The target is the ribonuclease P protein component of Desulfofervidus auxilii: MKLFGFSKKEHIRKRKDFLAVIASGQKLQTEHFIIYMKVNSQPFSRLGITVSRQVGKAVQRNRVKRLLREFFRLHKKDFYRGLDLVIIAKKGAADLTYQQVSGELSKVLRCKD

The starting binder is an antibody Fv with a heavy chain (HC) and a light chain (LC): VH: QVQLQESGPGLVKPSETLSLTCTVSGFSVGDYELHWVRQAPGKGLEWLGVIILIPLPLYNTPFTSRLTISVDTSKNQFSLKLSSVTAADTAVYYCAREDDMALDHWGQGTLVTVSS VL: EIVLTQSPDFQSVTPKEKVTITCRASQSIGSSLHWYQQKPDQSPKLLIKHASTLESGIPSRFSGSGSGTDFTLTINSLEAEDAATYYCQQSYLGEWTFGQGTKLEIK

In silico complex, binder last:
Amino acid sequence: MKLFGFSKKEHIRKRKDFLAVIASGQKLQTEHFIIYMKVNSQPFSRLGITVSRQVGKAVQRNRVKRLLREFFRLHKKDFYRGLDLVIIAKKGAADLTYQQVSGELSKVLRCKD
Amino acid sequence: QVQLQESGPGLVKPSETLSLTCTVSGFSVGDYELHWVRQAPGKGLEWLGVIILIPLPLYNTPFTSRLTISVDTSKNQFSLKLSSVTAADTAVYYCAREDDMALDHWGQGTLVTVSS
Amino acid sequence: EIVLTQSPDFQSVTPKEKVTITCRASQSIGSSLHWYQQKPDQSPKLLIKHASTLESGIPSRFSGSGSGTDFTLTINSLEAEDAATYYCQQSYLGEWTFGQGTKLEIK
Repeated sequence: MKLFGFSKKEHIRKRKDFLAVIASGQKLQTEHFIIYMKVNSQPFSRLGITVSRQVGKAVQRNRVKRLLREFFRLHKKDFYRGLDLVIIAKKGAADLTYQQVSGELSKVLRCKD
Repeated sequence: QVQLQESGPGLVKPSETLSLTCTVSGFSVGDYELHWVRQAPGKGLEWLGVIILIPLPLYNTPFTSRLTISVDTSKNQFSLKLSSVTAADTAVYYCAREDDMALDHWGQGTLVTVSS
Repeated sequence: EIVLTQSPDFQSVTPKEKVTITCRASQSIGSSLHWYQQKPDQSPKLLIKHASTLESGIPSRFSGSGSGTDFTLTINSLEAEDAATYYCQQSYLGEWTFGQGTKLEIK
């Protein structure tokens, strides 16, 4: 298993799984993100991303998704147990650098920046 | 300044669909998570659901099969539809805005009575 | 589902007294608990967020405390206008819940 890989099984793709994390997971909020997290029964963490239309056009939304995937890829080993993590990007997120994204998320997820 | 106002029919027949609109001013519906809460006469507050920023609705579990929450950004409105109503759905319905994980602004509420 | 249980359901109170209302959560919710006041025939009004943070414009006689499962709303030196029903609400999960309410009436 690659320490910093991001495989298909690490994606939350089913709507049912996505909604379960939102409904029953712990909700956290930062200036540019809403985060839901739930301990899963798998030996690895998963990531679901949604980007609000208020973030911008496809280029801006795709940039935000790439930054969030990079954050997950670099920090997933810091999680004590397998987590299902749903991150919703809010207005202004496309203007952030990776360091700003990592800083915001690390504070609420209690992981090293 | 920040205002929310519920509108819709005050009387709905059993088995029909209750339909309400919340019109907002002082902010854009696309920038906040927006909630519906109801209160049966003489009873407590009951959370119905929220429209998350995507937009993605999330409903209180018992209402999942009957409830639809949606947003219309061009009109700066969001709406509630509750199908197959009974007398138990008689309540004051509130729309409310979430900020910092709490409901900081509420509409005035509108009474909907389900009666033949 | 997180159940919030308030105590008491009802309390008859005297002006100028200190009043304490409690809310107990069925599981730990950290500080993700908020308090609302609802006067007769009015919409609820946010008083306290995140267990202890007083909302702007709310009188300083209101305060909140607690974390985890046990939370308290305190009114120091009750005023007649504080006659209302008080609700706690959790935002720890995506599905929110309210407590059943505590009604305060003036003797």

The site combines a helix bearing F18, L19, I22 and A23, strands carrying K27 and the hydrophobic I34, Y36 and I88, and a largely polar stretch from T50 to Q54. Numbering is sequential along each chain, and residues without an HC or LC prefix belong to the target. All structures and binding effects are computed predictions, not measurements. Each design is compared with its parent, the best design up to that point.

## Design 1: LC Y92T

LC Y92T is a large loss for predicted binding. In the parent, this CDR-L3 tyrosine lies against Q26 while its backbone hydrogen-bonds to that of K27. The variant cannot be placed reliably on the target. Threonine could in principle make the same backbone bond, which suggests that the ring helps hold the loop in position.

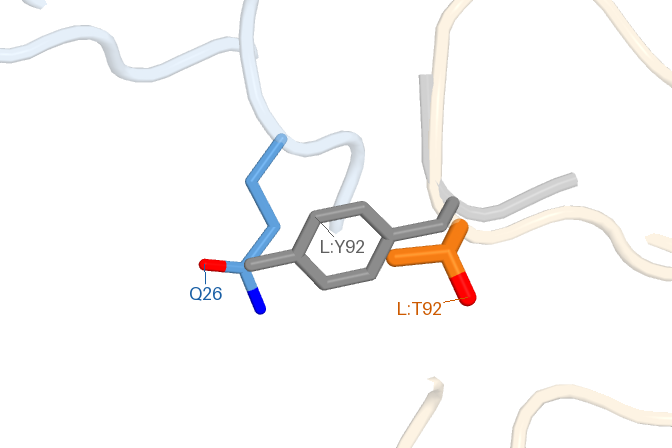
LC Y92T beside Q26, with the old side chain in gray, the new one in orange and the target in blue. Here and below, any dashes link polar atoms that lie close in one sampled model; the description keeps to bonds found in a majority of the models.

## Design 2: HC L53R

For HC L53R, predicted affinity is down. The parent's CDR-H2 leucine rests against K90, and the arginine variant yields no dependable model of the complex. A positive charge next to that lysine is a plausible cause.

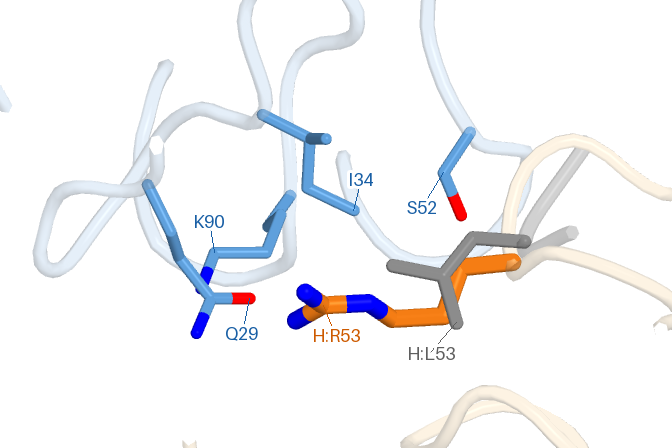
HC L53R overlaid on the parent's pose, with Q29, I34, S52 and K90.

## Design 3: HC I54D

As a result of HC I54D, predicted affinity increases sharply. The CDR-H2 isoleucine contacts T50 and I88, whereas aspartate hydrogen-bonds to T50 and lies along T50, V51 and S52. Elsewhere, LC G94 gains backbone hydrogen bonds with I22 and G25. A short, acidic side chain appears to suit this polar stretch near R53, and may let the whole Fv sit better. This design becomes the parent.

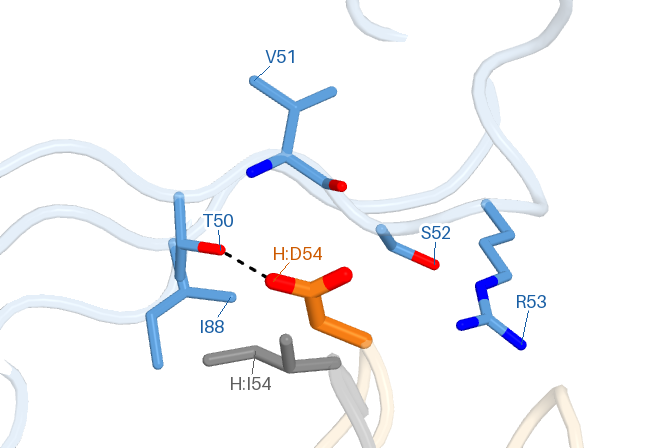
HC I54D with T50, V51, S52, R53 and I88.

## Design 4: HC I52A/L58F

HC I52A/L58F is a heavy loss for modelled binding. In the parent's CDR-H2, HC I52 grazes I22, Y36 and I88, and HC L58 rests on the helix at I22 and A23. No trustworthy pose emerges for the variant. Alanine may leave a cavity and phenylalanine may crowd the helix, but this pair alone cannot separate the two.

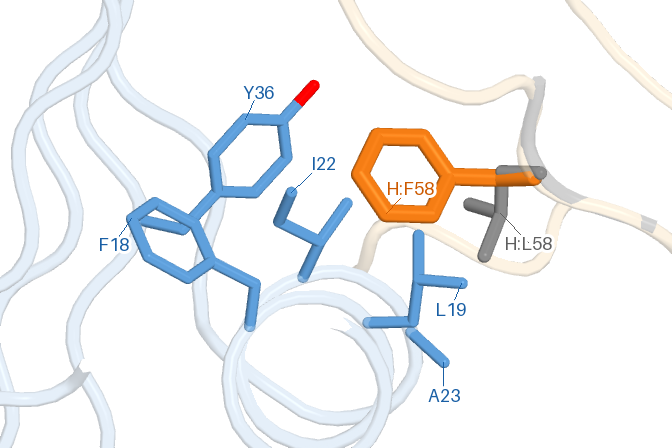
HC L58F overlaid on the parent's pose, with F18, L19, I22, A23 and Y36.

## Design 5: HC E33Y/I52F

With HC E33Y/I52F, computed affinity is far lower. HC E33, in CDR-H1, forms a salt bridge with K27 and touches I34 in the parent. The substitutions remove that charge and bring two rings into the same region. Either could be responsible, and the variant's placement is too uncertain to tell.

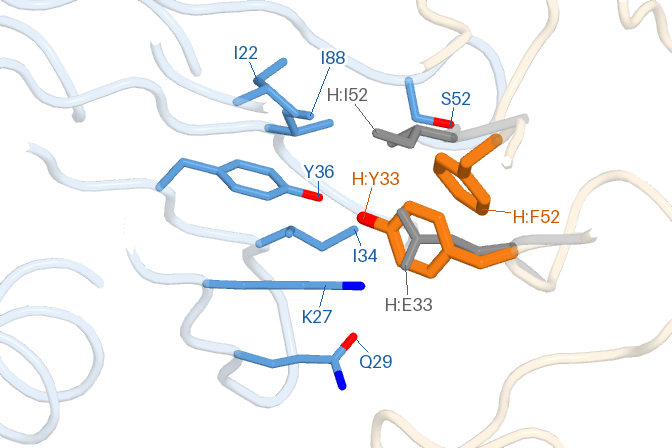
HC E33Y/I52F overlaid on the parent's pose, near I22, K27, I34, Y36 and I88.

## Design 6: HC P57W/E98Q

Following HC P57W/E98Q, expected affinity decreases steeply. The CDR-H2 proline only brushes R15 and L19, while the CDR-H3 glutamate supplies another salt bridge to K27. The new contacts cannot be assigned with confidence. Glutamine lacks the charge to pair with lysine, but exchanging a rigid proline for bulky tryptophan could also disturb CDR-H2.

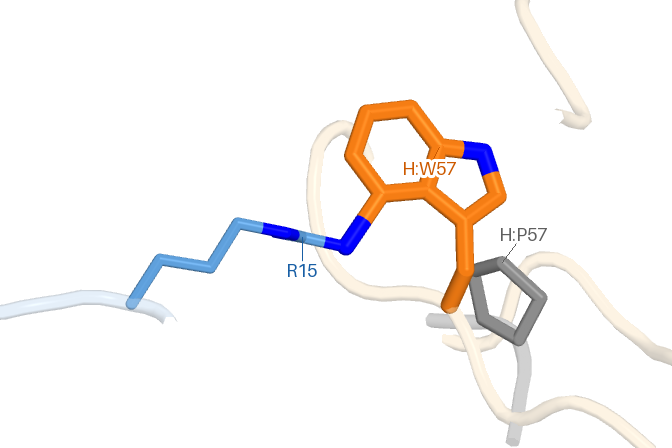
HC P57W with R15.

## Design 7: HC I52A

HC I52A alone is a large loss for predicted binding. Of the isoleucine's light contacts with I22, Y36 and I88, alanine retains only the last, and LC G94 loses its backbone bond to I22. The isoleucine probably fills space over this hydrophobic patch, mattering more than its loose contacts imply. This substitution could account for the outcome of design 4, leaving the effect of HC L58F unknown.

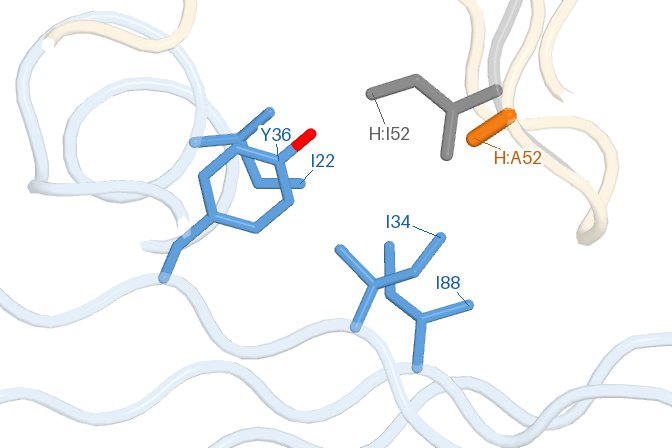
HC I52A with I22, I34, Y36 and I88.

## Design 8: HC D31S

For HC D31S, predicted affinity is essentially flat. This CDR-H1 aspartate forms a salt bridge with K91 in the starting design, but in the parent it merely skims Q54 and K91. Serine stays loosely near Q54, and HC D54 loses its contact with S52. The charge seems to contribute little here, and the parent is retained.

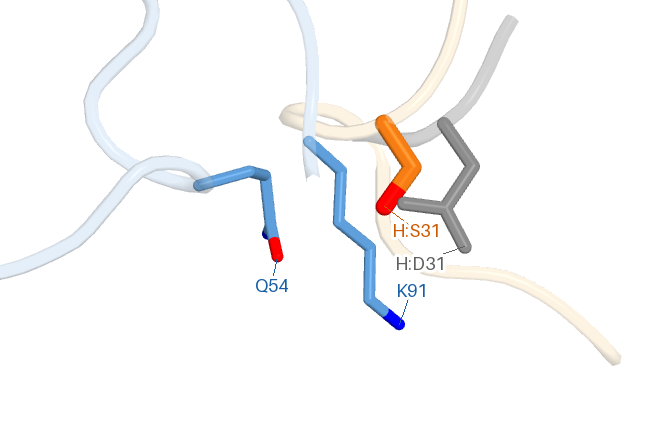
HC D31S with Q54 and K91.

## Design 9: HC L53I/P55D

As a result of HC L53I/P55D, modelled affinity increases. Where leucine meets I34 and K90, isoleucine settles against T50, S52 and I88. The proline lies marginally against R53, and the aspartate replacing it makes no lasting contact. HC D54 exchanges contact with V51 for R53 and HC L56 reaches I22, although LC G94 loses its bond to I22.

The gain may reflect a repacked CDR-H2, added negative charge near a basic surface, or both. The two substitutions are carried forward together.

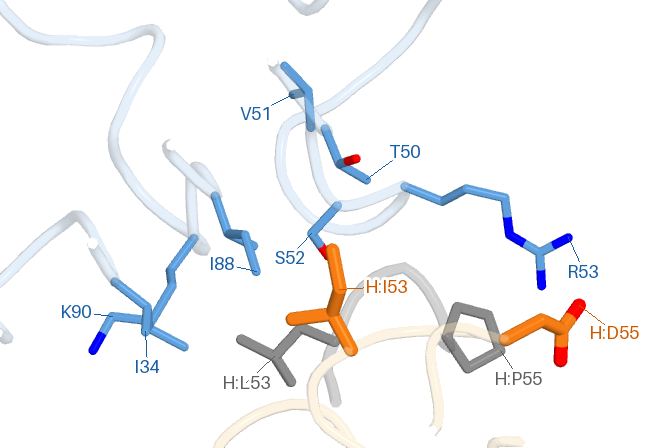
HC L53I/P55D with I34, T50, S52, R53, I88 and K90.

## Design 10: HC G30S

HC G30S is a loss for computed binding. The CDR-H1 glycine scarcely reaches Q54, whereas serine lies against it and forms a hydrogen bond. Meanwhile, HC L56 loses contact with I22. The local contacts do not explain the decline, and an added hydrogen bond evidently need not improve a design.

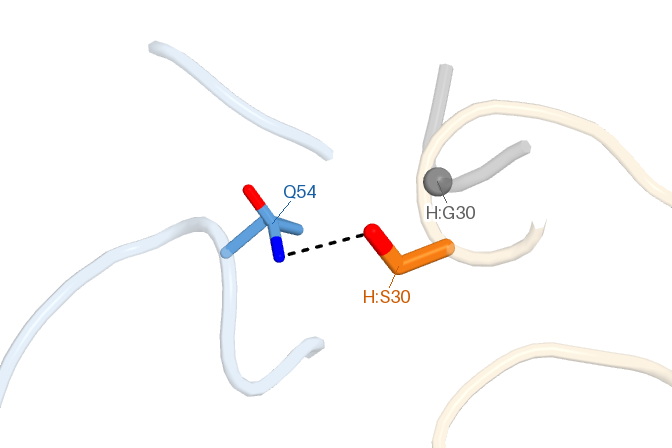
HC G30S with Q54.

## Design 11: HC M101L/LC L93I

With HC M101L/LC L93I, expected affinity is about level. In CDR-H3, leucine keeps the methionine's contact with K27 and adds Q29. In CDR-L3, isoleucine sits against S24 and G25, where the parent's leucine only skirts A23 through Q26. LC G94 also regains its bond to I22. These conservative exchanges add contacts without evident benefit, and neither is kept.

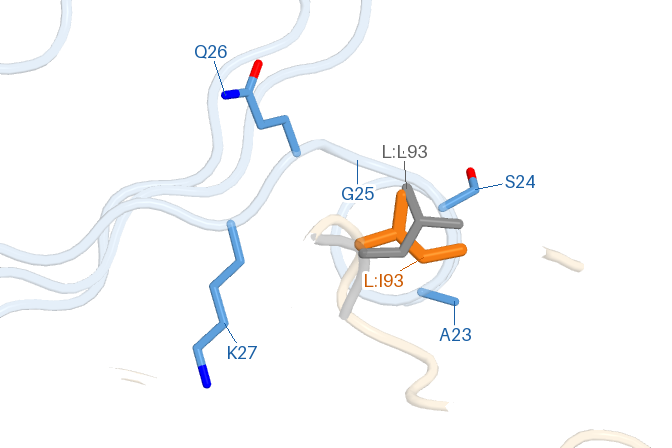
LC L93I with A23, S24, G25, Q26 and K27.

## Design 12: HC I53F

After HC I53F, predicted affinity decreases. Phenylalanine retains S52 and I88, gives up T50, and reaches I34 and K90. HC I52 gains contact with I88, but HC D54 no longer lies against R53. The larger ring touches more of the target, possibly at the cost of displacing the neighbouring aspartate.

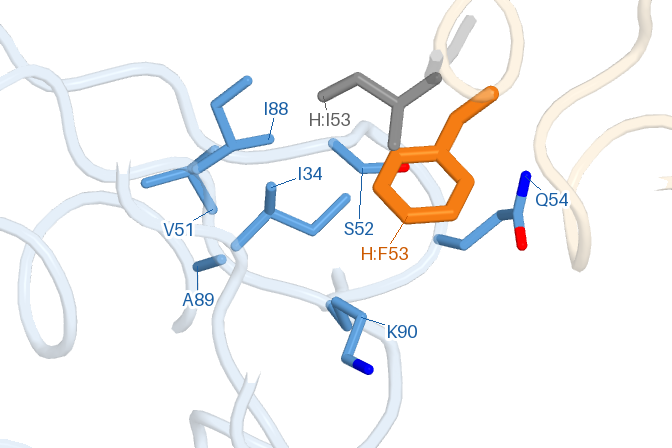
HC I53F with I34, S52, I88 and K90.

## Design 13: HC E33G/I52L

HC E33G/I52L is a major loss for modelled binding. Glycine forfeits the salt bridge to K27 and the contact with I34, while leucine fits more closely against I22 and Y36 than isoleucine does. HC D54 gains a hydrogen bond to T50 but loses its packing against R53. Also lost are the parent's salt bridge from HC D31 to K91 and the contact of HC L56 with I22. Removal of the glutamate is the likelier cause, though it is not tested alone.

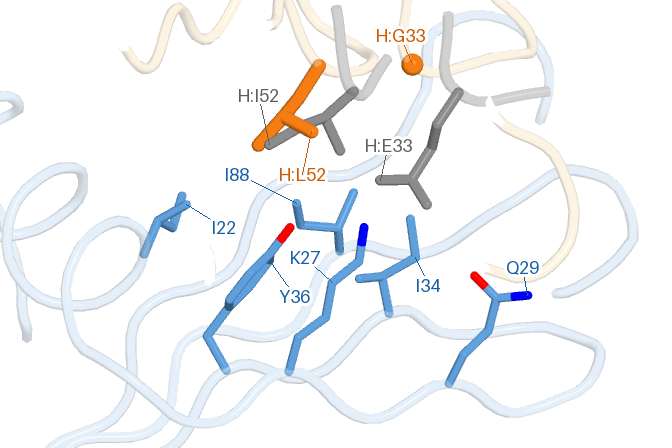
HC E33G/I52L with I22, K27, I34, Y36 and I88.

## Design 14: LC L93T

For LC L93T, computed affinity is up. Replacing a loosely placed leucine, threonine nestles against S24 and G25 and hydrogen-bonds to the backbone of A23. LC G94 switches its backbone bond from G25 to I22, and HC D31 gains a hydrogen bond to Q54. The end of a helix exposes backbone carbonyls, which probably makes a small hydroxyl-bearing side chain a good partner. This design becomes the parent.

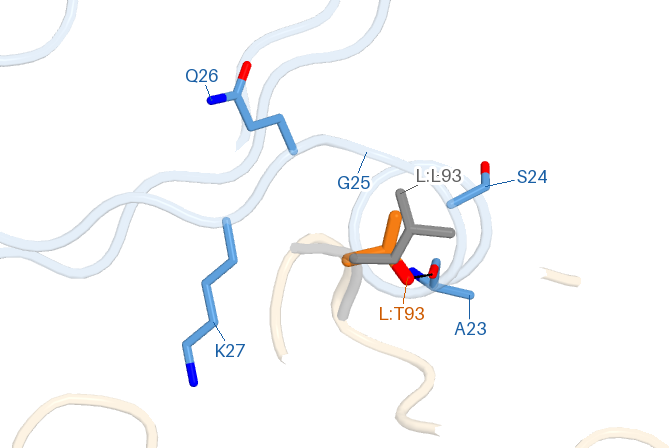
LC L93T with A23, S24, G25, Q26 and K27.

## Design 15: HC M101Y/LC T93I

As a result of HC M101Y/LC T93I, predicted affinity decreases greatly. The Fv shifts on the target. Methionine's contacts with K27 and Q29 give way to a glancing contact between tyrosine and K90, and isoleucine, lacking the bond to A23, only brushes K27. HC D31, HC I52 and HC D54 lose interactions with Q54, I22 and R53, respectively. Since LC I93 is tolerated in design 11, suspicion falls on the bulky tyrosine, although losing threonine's hydroxyl probably adds to the cost.

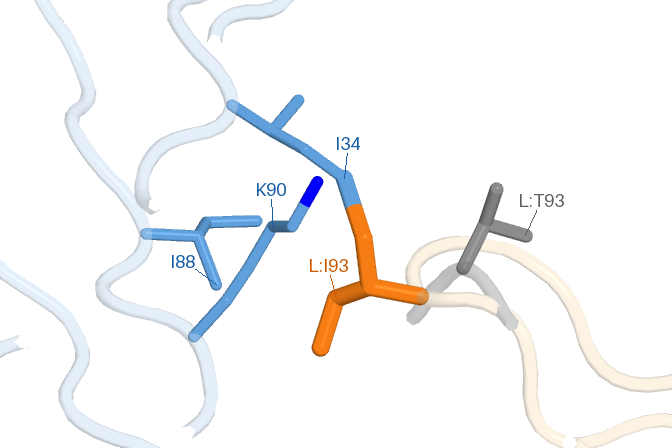
LC T93I with the parent overlaid on the new pose, showing I34, I88 and K90.

## Design 16: HC G30L/I53V

HC G30L/I53V is predicted to be roughly binding-neutral. Leucine rests against Q54, which glycine hardly reaches, while valine keeps the isoleucine's contact with I88 but not T50. HC M101 also loses contact with Q29. Both substitutions may be mild, or their effects may cancel. The parent stands.

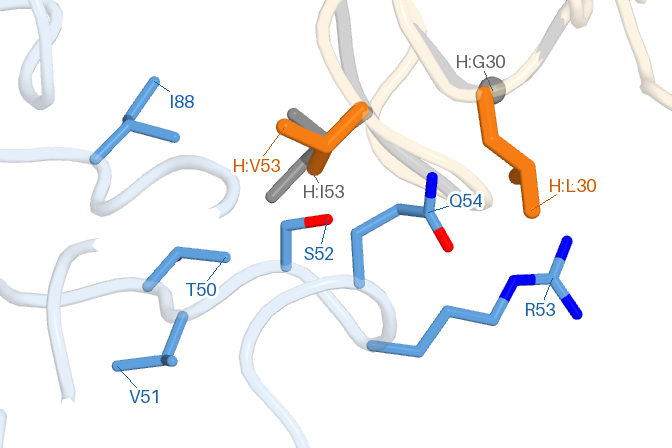
HC G30L/I53V with T50, S52, R53, Q54 and I88.

## What the target asks of a binder

The best of the series is design 14, which carries HC L53I/I54D/P55D and LC L93T and is predicted to bind far better than the start: VH: QVQLQESGPGLVKPSETLSLTCTVSGFSVGDYELHWVRQAPGKGLEWLGVIIIDDLPLYNTPFTSRLTISVDTSKNQFSLKLSSVTAADTAVYYCAREDDMALDHWGQGTLVTVSS VL: EIVLTQSPDFQSVTPKEKVTITCRASQSIGSSLHWYQQKPDQSPKLLIKHASTLESGIPSRFSGSGSGTDFTLTINSLEAEDAATYYCQQSYTGEWTFGQGTKLEIK

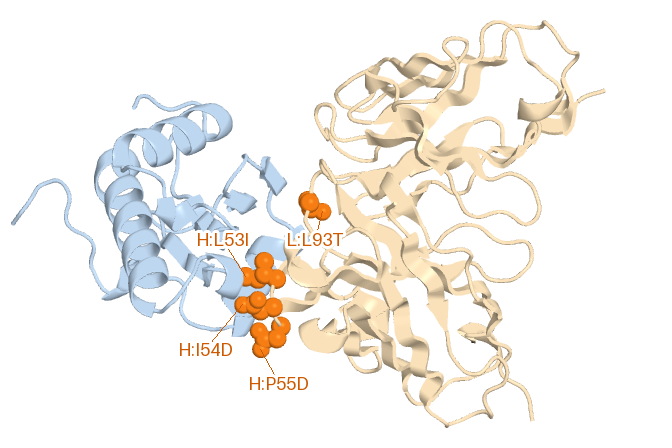
The final complex, with the target in pale blue, the binder in pale orange and side chains that differ from the start as orange spheres.

The predictions favor a binder that surrounds K27, with acidic side chains at HC 33 and HC 98 and a nonaromatic hydrophobic one at HC 101. Every design removing either acid fares much worse, although each also carries a second substitution. Beside the helix end, they favor LC Y92 against Q26 and a small hydrogen-bond donor, LC T93, at A23, supported by backbone bonds from LC G94 and LC E95.

In CDR-H2, the preferred chemistry follows the target surface. Medium-sized aliphatic residues at HC 52, HC 53 and HC 58 cover I22, A23 and I88. Aspartate at HC 54 gives the largest predicted gain, and in the final model it forms both a salt bridge with R53 and a hydrogen bond to its backbone.

The predictions disfavor trimming HC I52 to alanine or LC Y92 to threonine, arginine or phenylalanine at HC 53, and serine at HC 30. Matching each side chain's size and polarity to its patch appears to matter more than adding contacts.